Engineer: The site on this triacylglycerol lipase from Anisakis simplex mixes greasy side chains with charged loops and exposed backbone. How does a helical minibinder cover the grease while satisfying the polar groups?

The target sequence: MLITDLLPALRRRPVILVNGMTSRVDHYADIRDYLKQRGYRDEELYGTTFGSAGNVSMFSVTMECDFSRRIRELIVAVNSFTNSKVDILAFSMGSPVARKAILGGICVDTGEELGAPLTSHVDTFVSVAGPNHGSFLCVFSFIRSCNALNGLICSSTYLADINSVKRYEGSRIFTIYSKDDEFAGYEVCGRLTTPIDGQDQGYEVGEILVQVEKYWAQR

The starting binder, 64 residues: MKKSLKFLTMKYIRDGKLSKEEFREFYLLVFGTADEEEFEELYEKLNTSEEIQENIRAYREAMK

Analyst: All structures and binding effects here are computational predictions, with no experimental measurements behind them. The binder's first helix lies against target F136, L137, V139 and F140, its middle helices meet F142, and its fourth runs along V139. Each step is compared with the template, the best design so far.

Engineer: In the model, do K45L and N47E tighten or loosen the complex?

Analyst: They tighten the modelled complex, and this becomes the template. Both positions are in the binder's third helix, and neither touches the target steadily before or after, so contacts don't explain the gain.

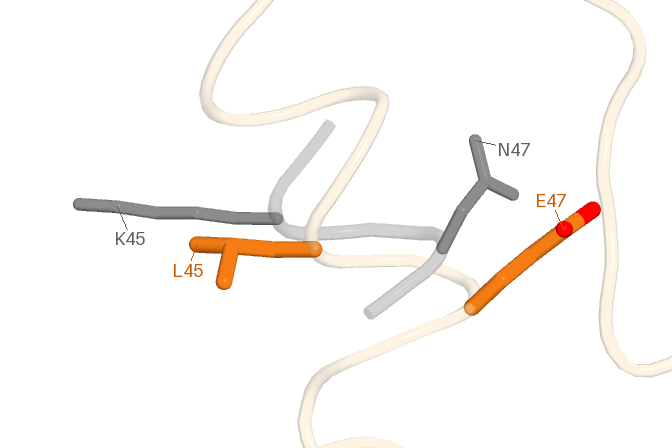
K45L and N47E, with old side chains gray and new ones orange; target residues, blue in these close-ups, are too distant to appear here. The close-ups each come from a single predicted structure, whose polar contacts are dashed; the text follows the consensus of the predictions, so the two can differ.

Engineer: Would I regret ordering M10V with F31Q?

Analyst: Probably; predicted binding gets far worse. V10, in the first helix, still touches target F136. In the second, Q31 trades the phenylalanine's contact with target F142 for a hydrogen bond to S57. That may be poor compensation for burying an aromatic ring, though M10V could share the blame.

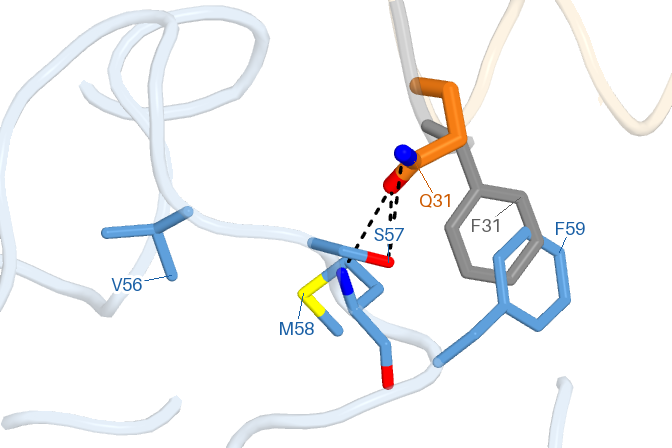
F31Q near target S57 and F59, with the old binder laid onto the new pose.

Engineer: Are L42Y and N55F bad news for binding?

Analyst: Yes, predicted binding suffers. Y42 keeps the leucine's contact with target F142. F55, in the fourth helix, spreads across target C138, V139, I153 and C189, but gives up the asparagine's hydrogen bond to the V139 backbone. Covering a backbone group without offering it a partner may cost more than the added contact earns.

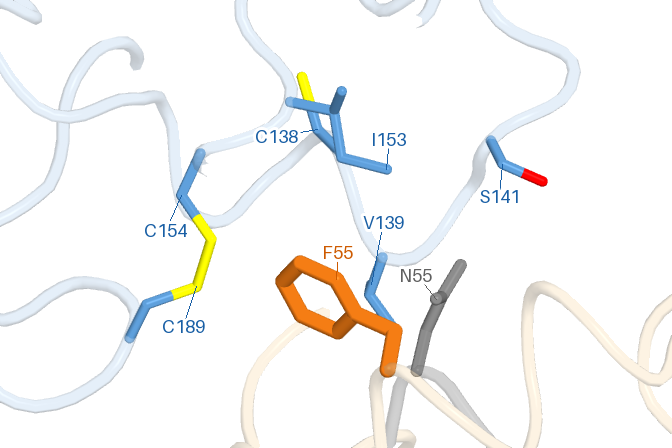
N55F beside target C138, V139, I153 and C189.

Engineer: Do F31M and N55Y compromise binding relative to the template?

Analyst: Yes, they are predicted to weaken it. M31 leaves target F142 and only grazes S57. Y55 rests on target V139 and I153, again without the backbone hydrogen bond. Either loss could be responsible.

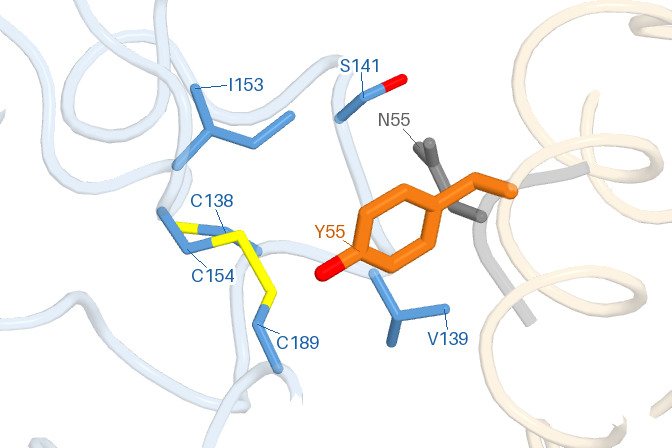
N55Y beside target V139 and I153.

Engineer: Predict the effect of F26L and I56A on complex formation.

Analyst: It is predicted to be favored, and both mutations enter the template. L26, in the second helix, keeps target F140 but releases F142, while A56 only brushes V139, which the isoleucine lay against. Elsewhere, binder Y12 gains V139 and K6 settles against target E182, although binder S4 and L5 lose their hydrogen bonds to it. Smaller side chains may let the helices seat better, but the contacts give no clear explanation.

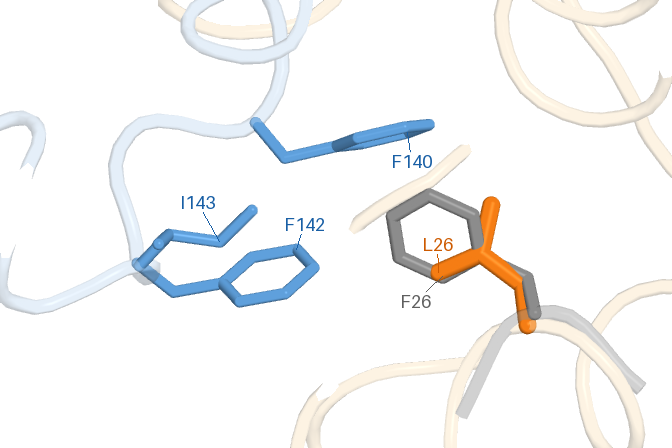
F26L near target F140, F142 and I143.

Engineer: Is the variant with E51S and N55I a weaker or stronger partner?

Analyst: Weaker, the prediction suggests. In the template, E51 hydrogen-bonds to target S141; the shorter serine makes no steady contact. I55 still touches target V139, but its side chain cannot bond to the backbone there. The fourth helix thus loses polar links that probably help position it.

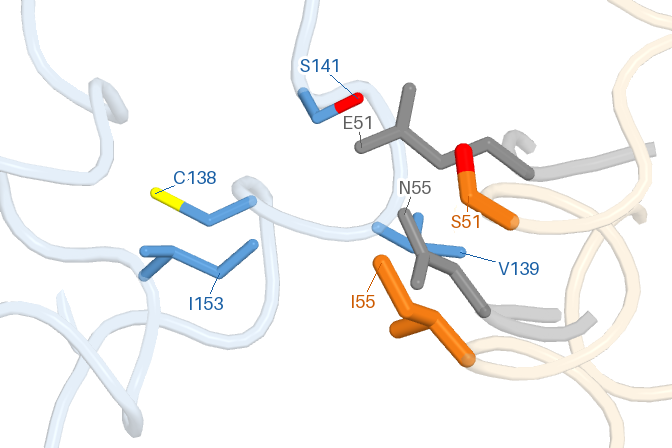
N55I and E51S near target V139 and S141.

Engineer: Do T9L, I13L, S19D and F31M tighten or loosen the modelled complex?

Analyst: They loosen it greatly in the model. L9 adds target V139 to the threonine's contacts with F136, L137 and F140, while binder L13 and Y12 draw back from V139. M31 loses target F142, and loop position 19 stays clear of the target. A larger residue at 9 might crowd its neighbors, but no mutation is isolated.

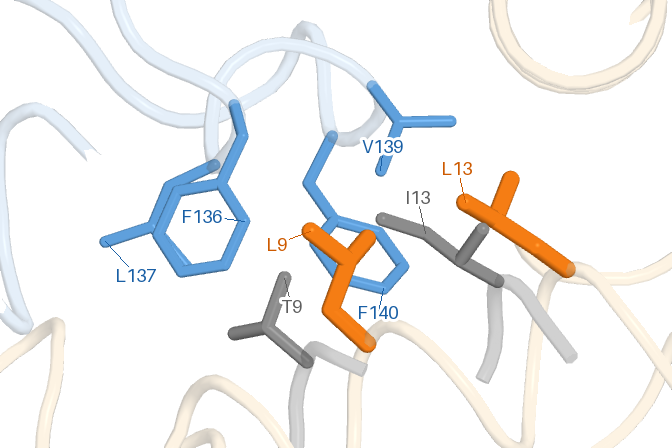
T9L and I13L against target F136, L137, V139 and F140.

Engineer: Would I regret ordering T9D with L46F?

Analyst: Probably; predicted binding is far worse, and the binder has no reliable placement from which to read contacts. Binder T9 sits among target F136, L137 and F140, where an aspartate would shed water with no countercharge in reach. Binder L46 also meets F140, and a phenylalanine might not fit there.

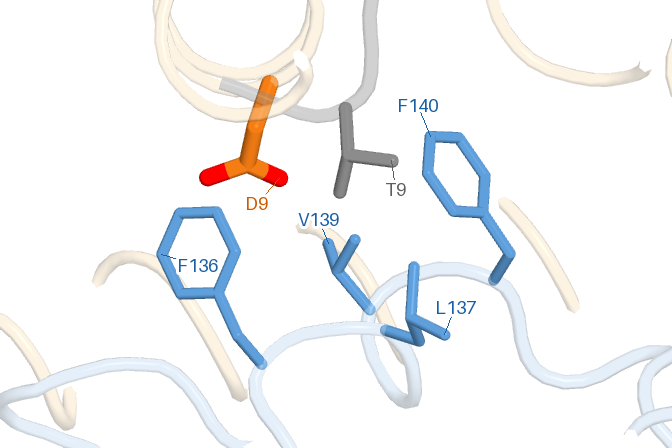
T9D near target F136, L137 and F140.

Engineer: Are L5E and Y59I bad news?

Analyst: Yes, predicted binding suffers badly. E5 stays beside target F59 but loses L137, bringing a charge to a greasy surface. Binder Y59 spans target F136, C138, V139 and C189, whereas the isoleucine keeps only V139. Binder K6 also loses its backbone hydrogen bond to target E182.

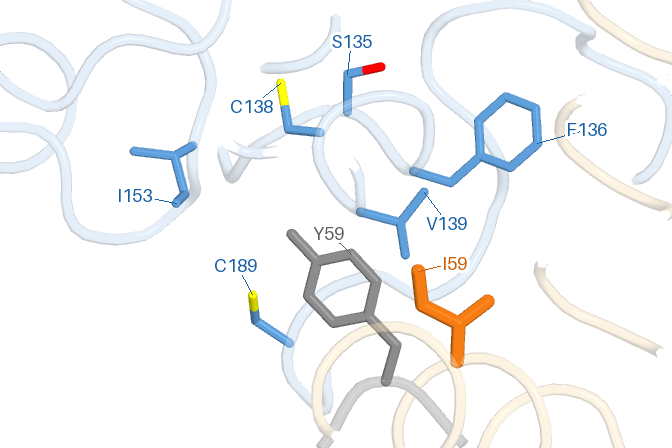
Y59I near target F136, C138, V139 and C189.

Engineer: Do L5F and I13Q compromise binding?

Analyst: Yes, severely in the prediction, and how the binder would sit is uncertain. L5 lies against target F59 and L137, and I13 against V139. Extra bulk at one end of the first helix, or a polar amide at the other, could unseat it.

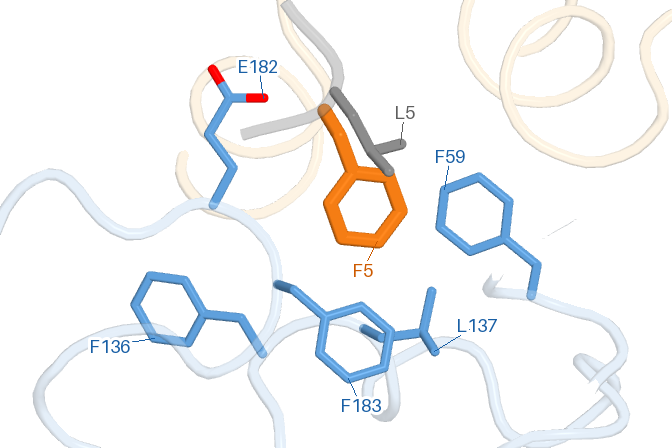
L5F near target F59, L137 and E182.

Engineer: Predict what I13S and A56E do to complex formation.

Analyst: It is predicted to be strongly disfavored, with no dependable bound arrangement. Both positions face target V139 in the template. Serine takes away hydrophobic cover and glutamate brings a charge alongside, and neither seems suited to a valine.

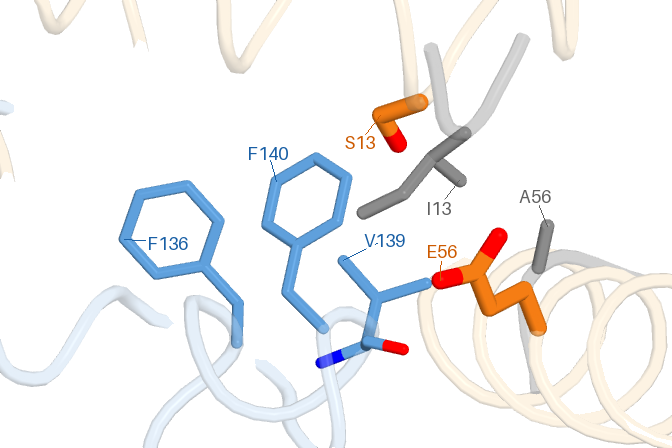
A56E and I13S near target F136, V139 and F140, with the variant laid onto the earlier design's pose.

Engineer: Is the variant with S4D, F23M, L26Y and A62L a weaker or stronger partner?

Analyst: Much weaker, by prediction, and its position on the target is unresolved. In the template, F23 meets target F142 and L26 meets F140, while S4 skims E182 and A62 skims the loop around C189. D4 might repel E182, M23 removes a ring, and Y26 and L62 add bulk. These effects can't be separated.

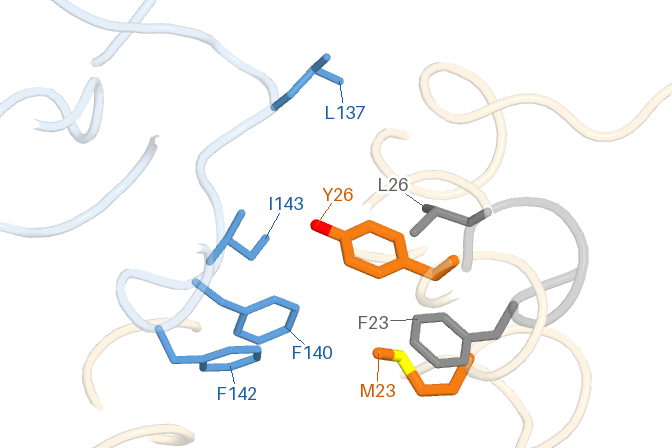
L26Y and F23M near target F140, F142 and I143.

Engineer: Do L5Y and Y59I tighten or loosen the modelled complex?

Analyst: They loosen it in the model. Y5 keeps target F59 and L137, adds I143 and hydrogen-bonds to the L137 backbone, but I59 abandons most of the old tyrosine's surface. The drop is smaller than when Y59I comes with L5E, so tyrosine appears to suit position 5 better than glutamate does.

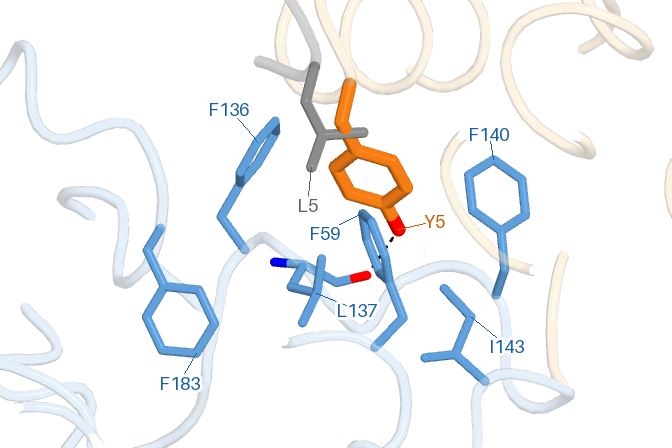
L5Y among target F59, L137 and I143.

Engineer: Would I regret ordering K6M with N55Q?

Analyst: Probably; predicted binding falls a long way. M6 touches target F136, D180 and E182, but lacks the lysine's hydrogen bonds to the K179 backbone and E182, and has no positive charge for this acidic loop. Q55 keeps its amide yet misses the target V139 backbone, suggesting that length matters. Binder E51 also loses its bond to S141.

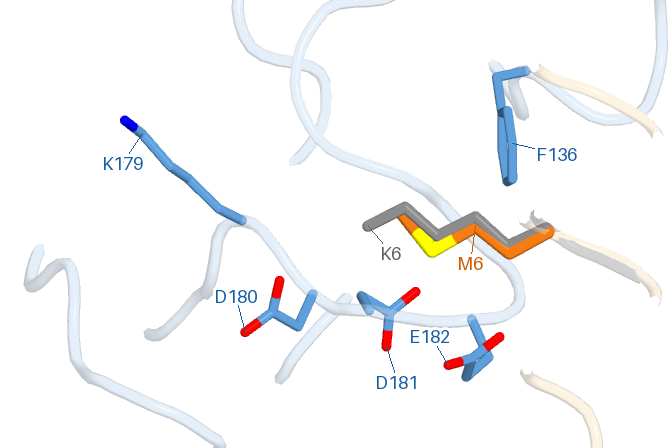
K6M beside target F136, K179, D180 and E182.

Engineer: Are K6N and N55F bad news?

Analyst: Yes, predicted binding suffers. N6 keeps its backbone bond to target E182 and bonds to the backbone of D181 in place of K179, but it carries no charge. F55 again trades the hydrogen bond to target V139 for nonpolar contact, and binder E51 lets go of S141. Binder S4 and L5 regain bonds to E182, apparently without making up the difference.

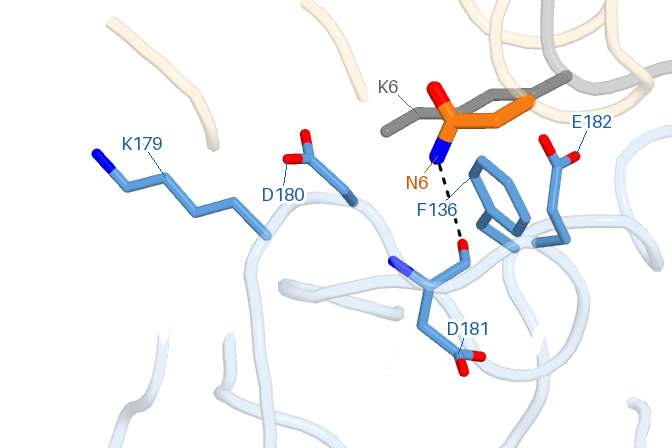
K6N beside target K179, D181 and E182.

Engineer: Do T9E and V30E compromise binding?

Analyst: Yes, heavily in the prediction, which yields no trustworthy docked structure. Binder V30 normally rests on target F59 and I143, with its backbone bonded to S57, and T9 sits in the patch around F136 and F140. Both mutations put carboxylates against hydrophobic surface, a likely cause.

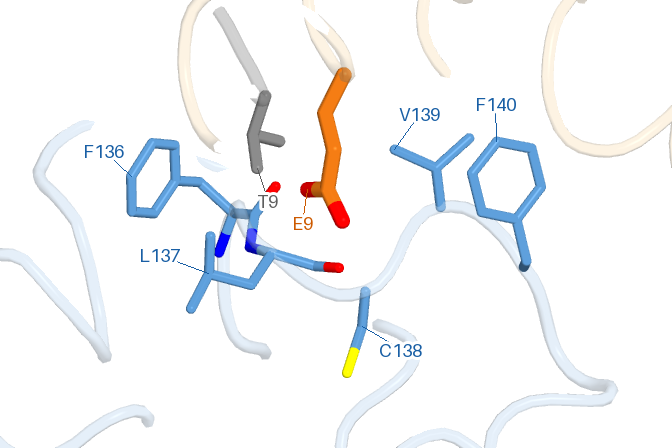
T9E near target F136, L137 and F140.

Engineer: Predict the effect of K6R, E21D, I52L and A58F on complex formation.

Analyst: It is predicted to be favored, and all four join the template. R6 preserves the lysine's hydrogen bonds and positive charge while also reaching target D180. L52 adds target F140 to its contact with F142, F58 finds C154 where alanine made no steady contact, and D21 stays off the interface. Binder N55 also gains a hydrogen bond to S141. Extending contacts while keeping the existing ones plausibly helps, though no single mutation can take the credit.

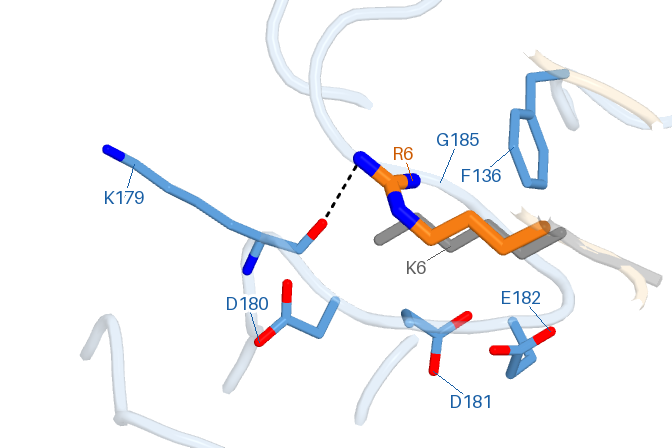
K6R beside target F136, K179, D180 and E182.

Engineer: Is the variant with F31S and L52V a weaker or stronger partner?

Analyst: Much weaker, according to the prediction. S31 loses target F142 and touches target F59 instead, while the shorter V52 keeps F142 but no longer reaches F140. Both changes probably leave these aromatic rings less well covered.

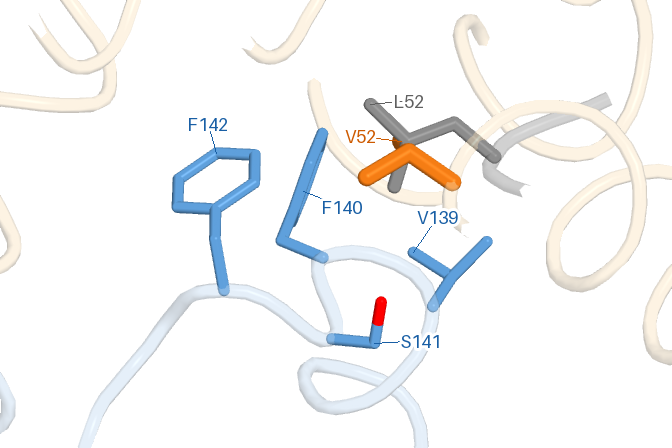
L52V near target F140 and F142.

Engineer: Which design comes out best overall?

Analyst: The one carrying K6R, E21D, F26L, K45L, N47E, I52L, I56A and A58F. It is predicted to bind far better than the start, with a confidently modelled interface in which binder L45 now also touches target F142.

Its sequence: MKKSLRFLTMKYIRDGKLSKDEFRELYLLVFGTADEEEFEELYELLETSEELQENARFYREAMK

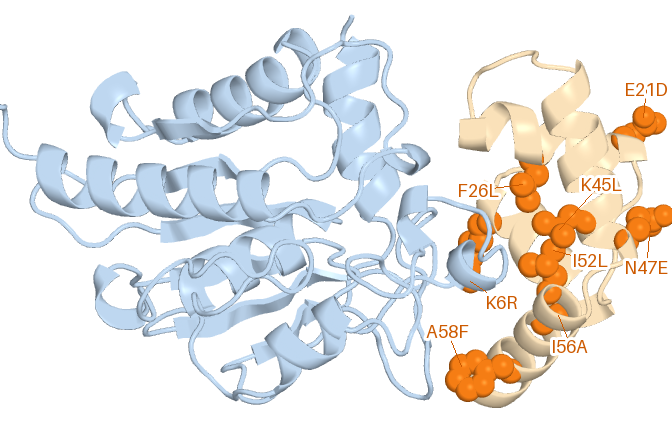
The whole final complex, with the target pale blue, the binder pale orange and side chains that differ from the start as orange spheres.

Engineer: So what does this target want from a binder?

Analyst: The predictions favor close hydrophobic cover of target F136, L137, V139, F140 and F142. The binder's first helix supplies L5, a small uncharged T9, M10, Y12 and I13. Binder F23, F31, L42 and L52 surround F142, while L26, L46 and L52 meet F140. Binder V30 covers target F59, and the rings of F58 and Y59 extend the interface to C154.

They also favor well-placed polar groups: arginine or lysine at binder position 6 for the loop from target K179 to E182, glutamate at 51 for S141, and asparagine at 55 for the V139 backbone.

They argue against acids at binder positions 5, 9 and 30, polar residues at 13, losing the ring at 31 or 59, and replacing N55, even with something that touches more surface. Because the mutations come in groups, these are recurring or chemically plausible patterns, and each position's own share remains uncertain.